# Fitting a nanobody to a bacterial DUF4440 protein

A binder that covers a mixed surface must shield nonpolar side chains from water while finding partners for the polar groups it buries. The site considered here, on a bacterial DUF4440 domain-containing protein, poses this problem: aromatic and aliphatic residues on its strands lie beside loops carrying polar and charged groups. All structures and effects described are computed, and none comes from a binding experiment.

Target sequence: MQDLIELENQGWQALTLVGEASKKFYSAVLHDDATIVFSGGIRISGKDKILESLATQPWKSFQIEDPQVISLSENARVFVYKVTAQREGSEPYVAFISSTYVLNNGTWKLILHQQTPL

Starting nanobody (VHH): QVQLQESGGGLVQAGGSLRLSCAASGRTFSRFSMGWFRQAPGKEREFVATIGRSGSYTYYTDSVKGRFTISRDNAKNTVYLQMNSLKPDDTAVYYCAASRGDPYYMQNELFVGYWGQGTQVTVSS

Backbone model:
Amino acid sequence: MQDLIELENQGWQALTLVGEASKKFYSAVLHDDATIVFSGGIRISGKDKILESLATQPWKSFQIEDPQVISLSENARVFVYKVTAQREGSEPYVAFISSTYVLNNGTWKLILHQQTPL
Amino acid sequence: QVQLQESGGGLVQAGGSLRLSCAASGRTFSRFSMGWFRQAPGKEREFVATIGRSGSYTYYTDSVKGRFTISRDNAKNTVYLQMNSLKPDDTAVYYCAASRGDPYYMQNELFVGYWGQGTQVTVSS
């Protein structure tokens, strides 16, 4: 699933850039009904709310490890991986991540994104 | 499962200093990222500062950089905001915030899990 691995990687690359790069990328990639799920009881539903949630401070760098793709159908796939992301300061962010993509009118759209920090 | 109580607010002259404290009750304070937000009259609540679980990561909104310092003492279950060189524009209710998530995400209040009740800071000219 080279296309989905590259798509997820492009998302993280957009999160390393200043300005509107992440909003531009996720505006194109998010399904209208997308949901993000985060530890601490956080659930943000809907494309517009998710775009509003994007932080303005960029990540310095990231590394995706142990990628696994689970094919649910020809039109639905889950990408599971571990990320280590660096920021200014000494404390890295480490999480297991799942991202669910559906094929919508010929284009893969992110519909569910979950992060489990370590 | 954490309760937050701010203290240290008050009236101060422009150019003065205040130190806000936020006492946390409940277990596992050291597993929370902490932060401060503020809400001026008639405005939306805005991010001020955040600090990671160990205290090594801090981040500030631009308008307070160099004037405000966030710190924490995990042994005392307390987070602090030292506010120096105060300006009338700093007048607001200041809220302590906590999240089990990364402090990177706490810059947006949608990722805050727990809020204090707020403490008023008024800076007179």
């Amino acid at each position: 699933m080279q296309d989905l691995i590259e798509l997820e990687n492009q998302g993280w690359q957009a999160l390393t850039l200043v300005g509107e790069a992440s909003k531009k990328f996720y505006s194109a990639v998010l399904h209208d009904d997308a949901t993000i799920v985060f530890s601490g009881g956080i659930r943000i539903s809907g494309k517009d709310k998710i775009l509003e949630s994007l932080a303005t401070q960029p990540w310095k760098s990231f590394q995706i490890e142990d990628p696994q793709v689970i094919s649910l159908s020809e039109n639905a796939r889950v990408f599971v991986y571990k990320v280590t992301a660096q920021r200014e300061g000494s404390e890295p962010y480490v999480a297991f991540i799942s991202s669910t993509y559906v094929l919508n009118n010929g284009t893969w759209k992110l519909i569910l994104h979950q992060q489990t920090p370590l | 499962q954490v309760q937050l109580q701010e203290s240290g607010g008050g009236l101060v002259q422009a150019g003065g200093s205040l130190r806000l404290s936020c006492a946390a009750s409940g277990r596992t304070f050291s597993r929370f990222s902490m932060g401060w937000f503020r809400q001026a009259p008639g405005k939306e609540r805005e991010f001020v500062a955040t600090i990671g679980r160990s205290g090594s990561y801090t981040y500030y909104t631009d308008s307070v950089k160099g004037r405000f310092t966030i710190s924490r003492d995990n042994a005392k279950n307390t987070v602090y905001l030292q506010m120096n060189s105060l300006k009338p524009d700093d007048t607001a209710v200041y809220y302590c915030a906590a999240s089990r998530g990364d402090p990177y995400y706490m810059q947006n209040e949608l990722f805050v899990g727990y809020w204090g009740q707020g403490t008023q800071v008024t800076v007179s000219s």

Residues are numbered sequentially along each chain, not by an antibody numbering scheme. Changes are always in the binder, and each variant is compared with the parent, the best design so far.

## The nonpolar patch and its polar neighbors

The first change is F to L at position 111 in CDR3, the third binding loop, where the ring rests against the target's I36, F38, I42, I44 and S53. The variant ranks about level with the parent and is not kept. Leucine still touches F38, I44 and S53, so a smaller nonpolar group apparently suffices. Nearby, the binder's L110 loses target I44, while its N108 gains a hydrogen bond to the backbone of target S53.

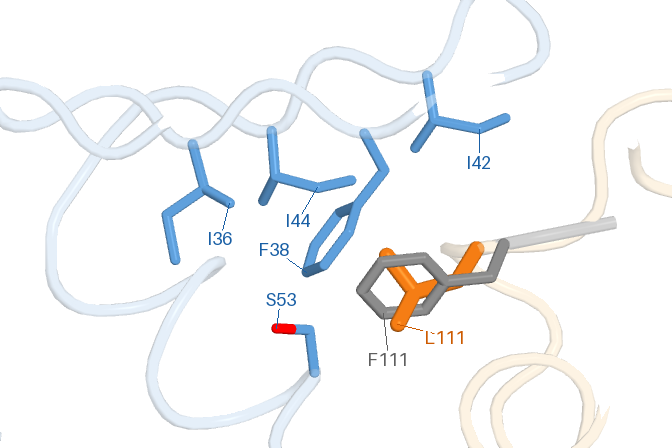
F to L at position 111 near target I36, F38, I42, I44 and S53, with the old side chain gray, the new one orange and target residues blue. These views use one predicted model apiece and draw its polar contacts as dashes; some don't hold up in repeat predictions, and the text doesn't count them.

The binder's D102, also in CDR3, forms a salt bridge with target R87 and lies against target Y93. Changing D to P at position 102 is predicted to impair binding. No reliable pose emerges; proline removes the charge and restricts the backbone, and either could matter.

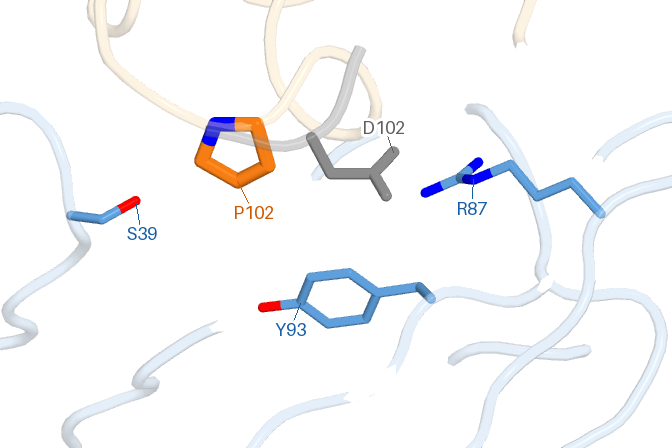
D to P at position 102, with target S39, R87 and Y93.

In CDR2, the change Y to F at position 59 removes the hydroxyl from a ring that touches target Q57. The predicted effect is positive, and this variant becomes the parent. Phenylalanine touches the same residue, so the contacts do not explain the gain.

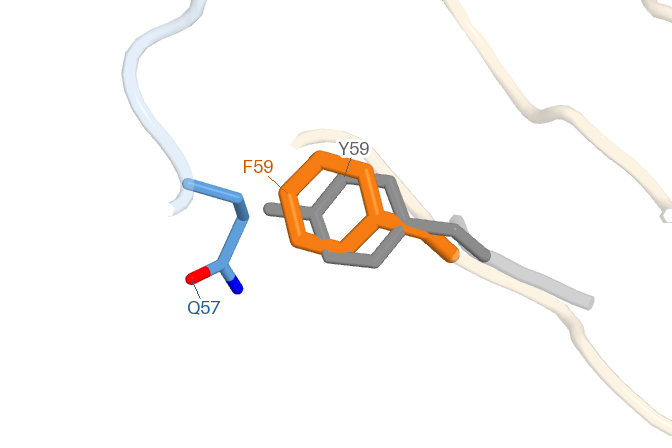
Y to F at position 59, beside target Q57.

Next comes N to R at position 108, in CDR3. The asparagine hydrogen-bonds to the backbone of target E52 and touches S53. This variant ranks far lower and has no dependable pose. Arginine may be too long for a place where a short amide reaches the target's main chain.

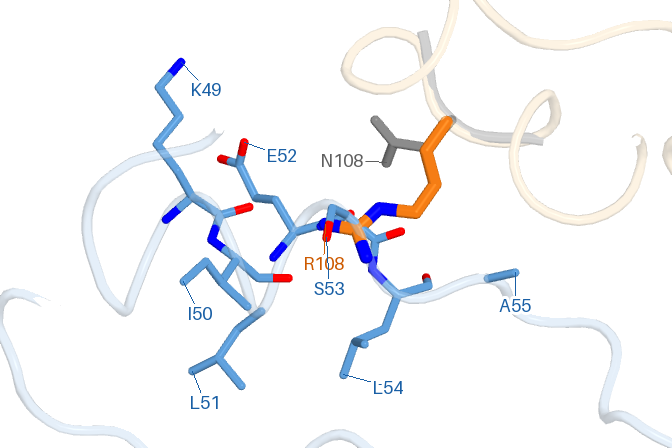
N to R at position 108, overlaid on the parent's pose, with target residues K49 through A55.

The change D to S at position 102 again replaces the partner of target R87, which in this parent also touches target W59 and Y93. A large predicted loss follows, with no convincing pose. Serine lacks proline's backbone constraint, so the missing negative charge is the likeliest common cause.

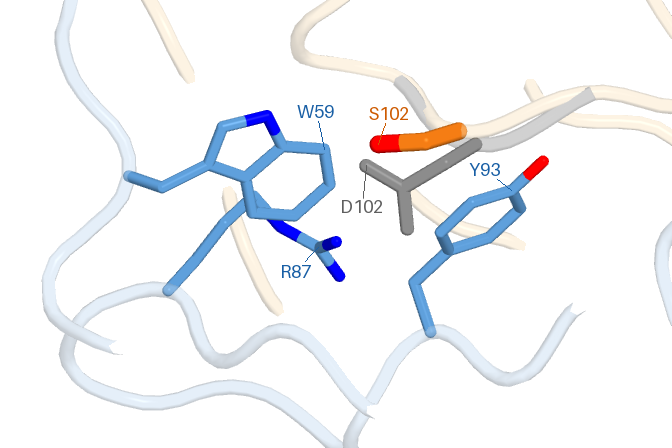
D to S at position 102, overlaid on the parent's pose, with target W59, R87 and Y93.

At the edge of CDR2, S to D at position 56 alters a residue that only grazes target G89 and S90. The ranking is essentially unchanged, and the parent stays. The aspartate lies near the like charge of target E91, perhaps tolerated because water can screen a peripheral pair.

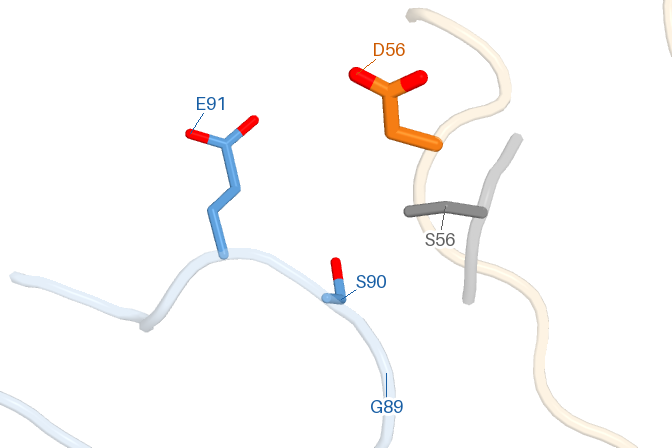
S to D at position 56, near target G89, S90 and E91.

## Around the target's aromatic residues

One variant combines F to Y at position 59, G to L at position 101 and N to D at position 108. In the parent these residues respectively touch target Q57, skim F38 and S39, and bond to the E52 backbone. The modelled interface deteriorates, leaving no trustworthy pose. Restoring tyrosine undoes an earlier gain, and aspartate cannot donate asparagine's side-chain hydrogen bond, but the effects cannot be separated.

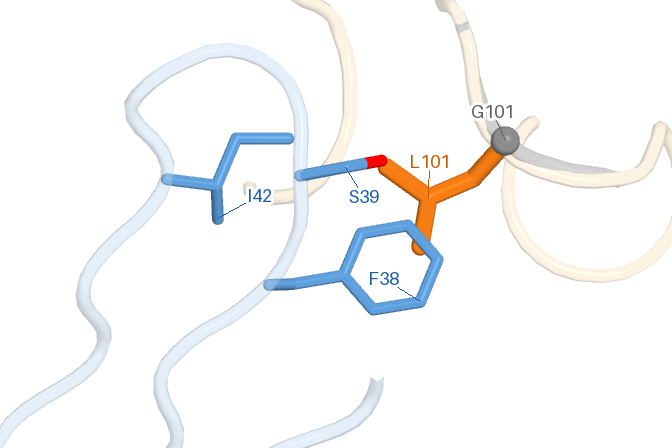
G to L at position 101, overlaid on the parent's pose, with target F38, S39 and I42.

The binder's Y105, in CDR3, sits against target F38, W59 and Y93 and hydrogen-bonds to Q115. The change Y to E at position 105 comes with G to T at position 101, beside target F38, and N to D at position 108, beside target E52. The predicted effect is strongly negative, and the pose is uncertain. Placing a carboxylate among aromatic rings is one plausible cost.

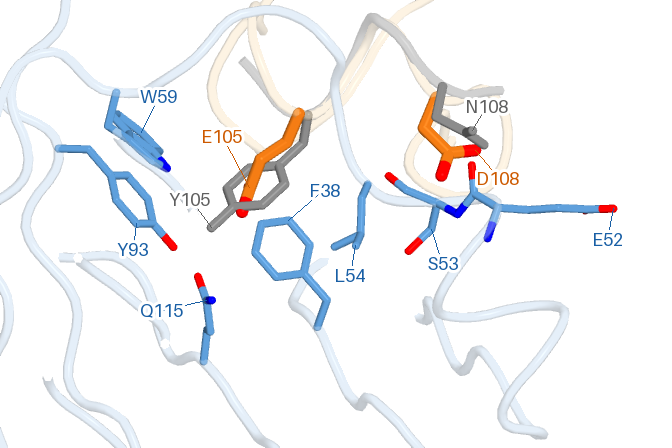
Y to E at position 105 and N to D at position 108, overlaid on the parent's pose, with target F38, E52, S53, W59, Y93 and Q115.

Another variant carries D to G at position 102, P to Q at position 103 and Y to L at position 105. The first two old residues contact target R87, and the third meets the aromatic cluster. It ranks far below the parent, without a credible pose. The charge, the tyrosine ring and proline's rigidity all go at once, so no single cause can be assigned.

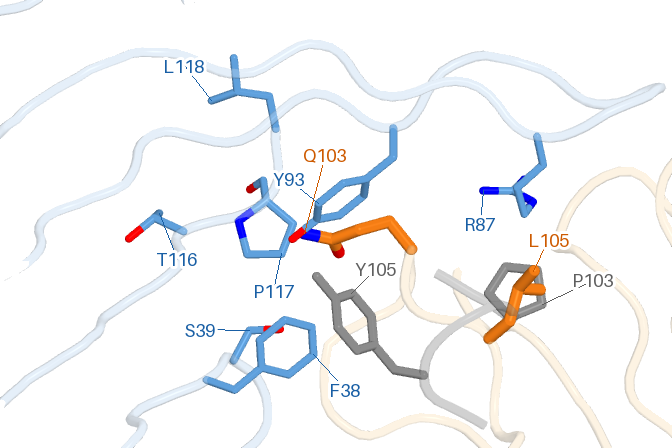
Y to L at position 105 and P to Q at position 103, overlaid on the parent's pose, with target residues including F38, R87 and Y93.

On its own, Y to W at position 105 puts a larger ring in place of the one touching target F38, W59, Y93 and Q115. This is predicted to impair binding severely, and no firm pose is found. Aromatic character alone seems insufficient; tyrosine's size and hydroxyl position probably both matter.

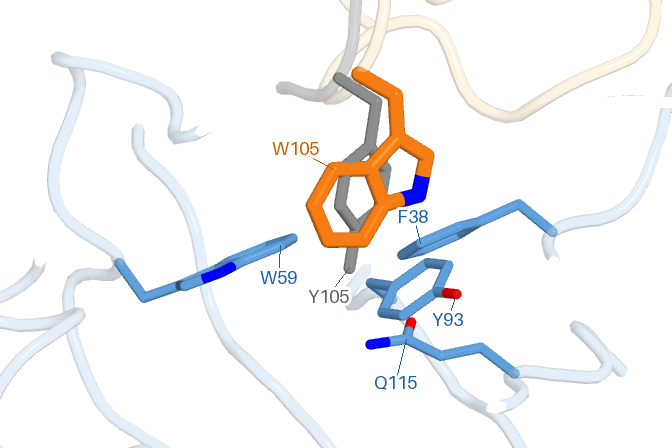
Y to W at position 105, among target F38, W59, Y93 and Q115.

The next variant has Y to S at position 57, G to L at position 101 and G to A at position 113. The CDR2 tyrosine lies against target R87 and S90, G101 brushes target F38 and S39, and G113 in CDR3 has no lasting contact. Together they bring a large predicted gain, and all three pass into the new parent.

The binder's S57 still touches target R87 and hydrogen-bonds to the backbone of E91. Its L101 rests on target F38 and I42, while A113 still makes no lasting contact. The binder's F59 moves from target Q57 to R87, its framework residues F47 and D62 take up Q57, and its L110 loses target I44. Added nonpolar burial and a backbone bond could explain the gain, but no change is isolated, and L101 also appeared in a lower-ranking combination.

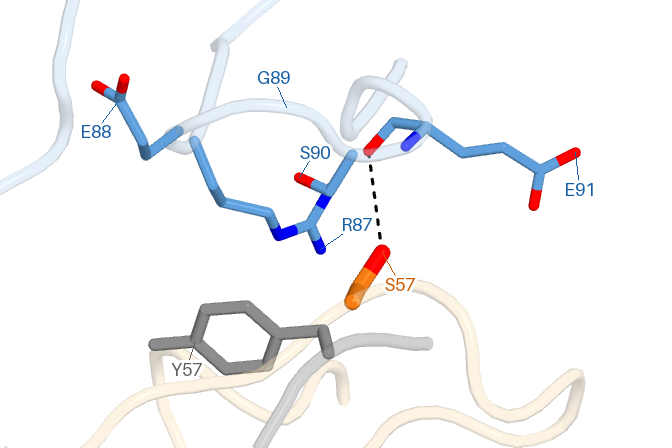
Y to S at position 57, beside target residues R87 through E91.

## The CDR3 tyrosines and surrounding loops

The changes D to N at position 102, Y to F at position 104 and Y to N at position 105 are made together. The binder's Y104 touches target A55, P58 and W59, while the other two hold the salt bridge and the aromatic cluster. The modelled interface deteriorates sharply, with no settled pose. Losses at 102 and 105 could account for this, leaving the role of the Y104 hydroxyl unknown.

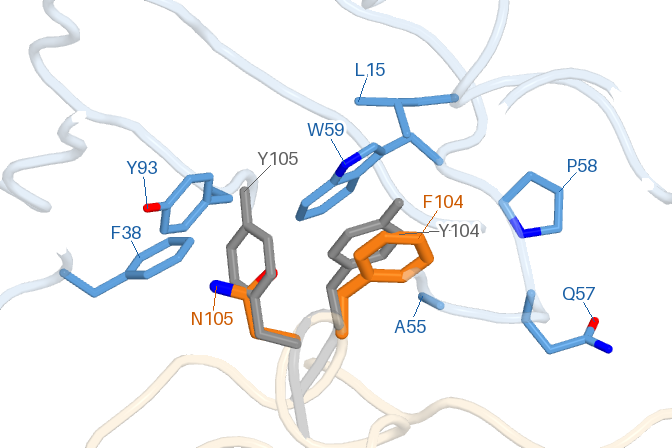
Y to N at position 105 and Y to F at position 104, overlaid on the parent's pose, with target residues including F38, A55, P58, W59 and Y93.

Another combination is S to I at position 54, F to Y at position 59 and Y to V at position 104. The CDR2 serine grazes target E91, the phenylalanine now touches target W59 and R87, and the tyrosine covers target A55, P58 and W59. The variant ranks much lower and lacks a reliable pose. Valine may be too small to replace the ring, though the other changes could contribute.

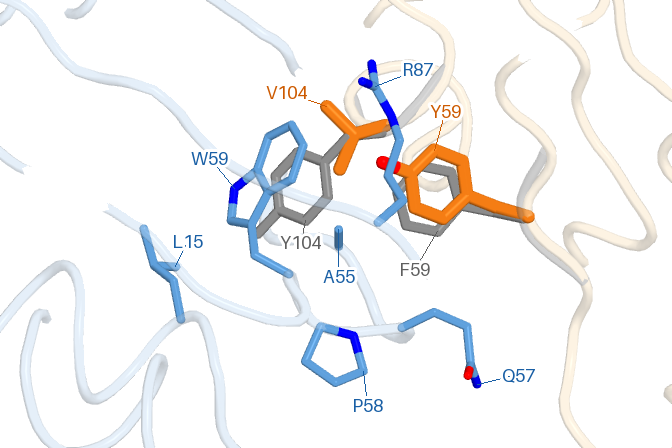
Y to V at position 104 and F to Y at position 59, overlaid on the parent's pose, with target residues including A55, P58, W59 and R87.

With Y to R at position 105, a flexible cation replaces the ring that meets target F38, W59, Y93 and Q115. The predicted loss is large. Arginine hydrogen-bonds to Y93 and Q115 and lies against Y93, but gives up F38 and W59 and approaches the positive charge of target R87. The pose shifts: the binder's R53 and S54 form backbone hydrogen bonds with target E91, while its S57 and F59 leave R87. New hydrogen bonds apparently cannot make up for tyrosine's fit.

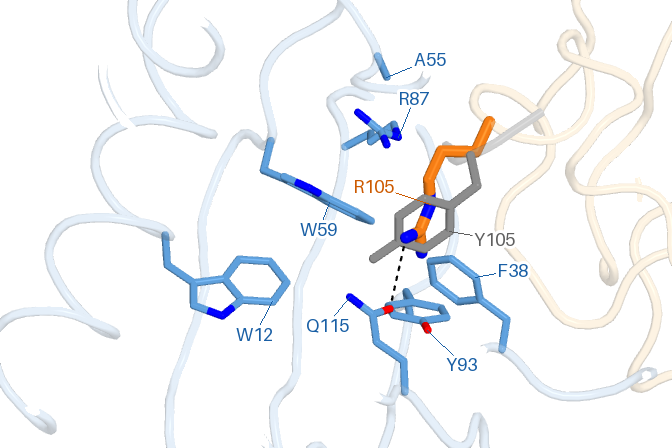
Y to R at position 105, with target residues including F38, W59, R87, Y93 and Q115.

In CDR1, R to D at position 31 reverses the charge of a residue with no persistent target contact. The predicted effect is about neutral, and the change is not kept. Aspartate makes no lasting contact either, which probably explains the indifference.

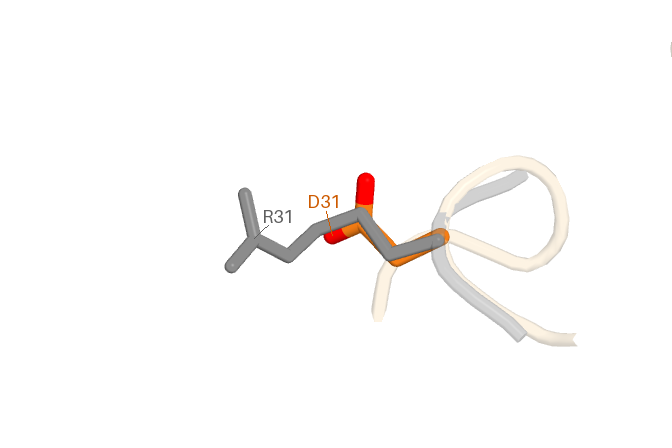
R to D at position 31, with no target residue close enough to draw.

The binder's Q107, in CDR3, touches target A55 and Q57 and hydrogen-bonds to T56 and the backbone of T56 and Q57. The change Q to L at position 107 joins S to N at position 57, by target R87 and E91, and L to W at position 101, on target F38 and I42. The combination is predicted to impair binding greatly and gives no dependable pose. Leucine cannot supply the amide's hydrogen bonds, and the two larger residues may crowd their sites.

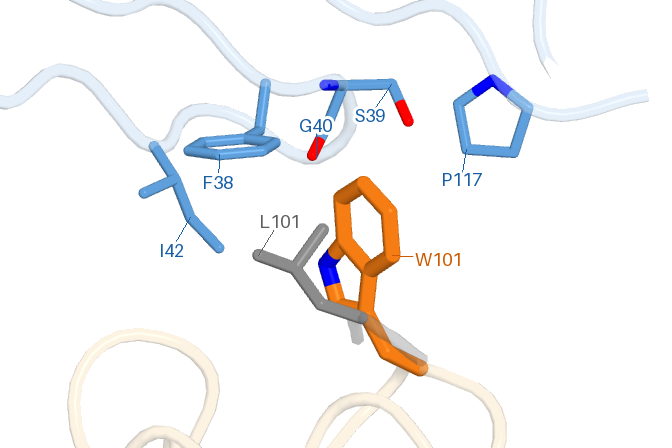
L to W at position 101, with target F38, S39, G40, I42 and P117.

A further variant has S to R at position 57, T to K at position 58 and N to Q at position 108. The serine and asparagine bond to the target backbone at E91 and E52, respectively; the threonine has no stable contact. The predicted effect is strongly negative, with the pose unresolved. Lengthening both backbone partners, or adding positive charge near target R87, may be responsible.

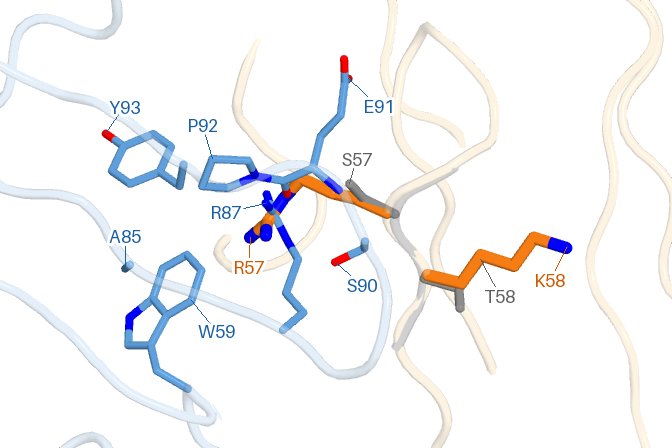
S to R at position 57 and T to K at position 58, overlaid on the parent's pose, with target residues including R87, S90, E91 and Y93.

Nonpolar residues enter through D to L at position 102, Y to I at position 105 and Q to F at position 107, replacing the partners of target R87, Q115 and T56, respectively. The variant ranks far lower, and no convincing pose appears. Extra hydrophobicity probably cannot replace a salt bridge and several hydrogen bonds.

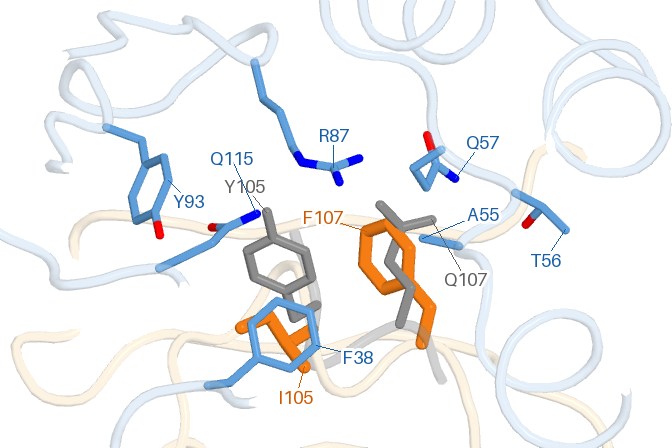
Q to F at position 107 and Y to I at position 105, with target residues including F38, T56, Q57, R87 and Q115.

## What the target asks of a binder

The best design carries Y to S at position 57, Y to F at position 59, G to L at position 101 and G to A at position 113. It ranks far higher than the start, although its predicted interface is only moderately confident.

Final sequence: QVQLQESGGGLVQAGGSLRLSCAASGRTFSRFSMGWFRQAPGKEREFVATIGRSGSSTFYTDSVKGRFTISRDNAKNTVYLQMNSLKPDDTAVYYCAASRLDPYYMQNELFVAYWGQGTQVTVSS

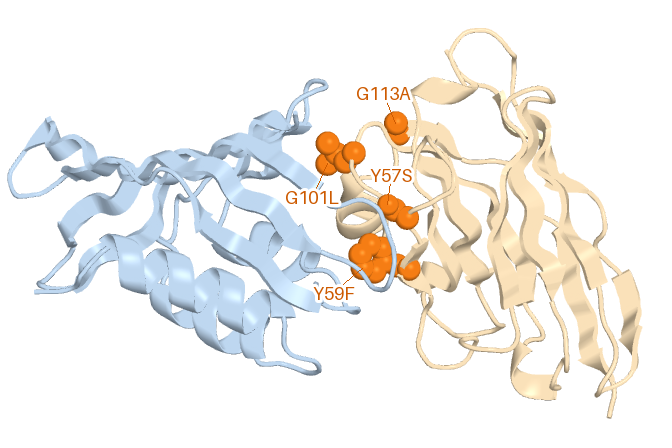
The final complex, with the target pale blue, the binder pale orange and side chains that differ from the start as orange spheres.

The predictions favor a CDR3 that matches each patch in both chemistry and shape. The clearest preferences are aspartate at binder position 102, opposite target R87, and tyrosine at 105, among target F38, W59 and Y93 with a hydrogen bond to Q115. Asparagine at 108 suits the target's E52 backbone, and either phenylalanine or leucine serves at 111.

In CDR2, phenylalanine is favored over tyrosine at 59. Serine at 57, leucine at 101, tyrosine at 104 and glutamine at 107 all make plausible contacts, but their support comes only from combined changes. Positions 31 and 56 tolerate aspartate without predicted benefit. The models argue against removing the charge at 102, putting a larger ring or a cation at 105, placing arginine at 108, and trading the interface's polar partners wholesale for nonpolar bulk.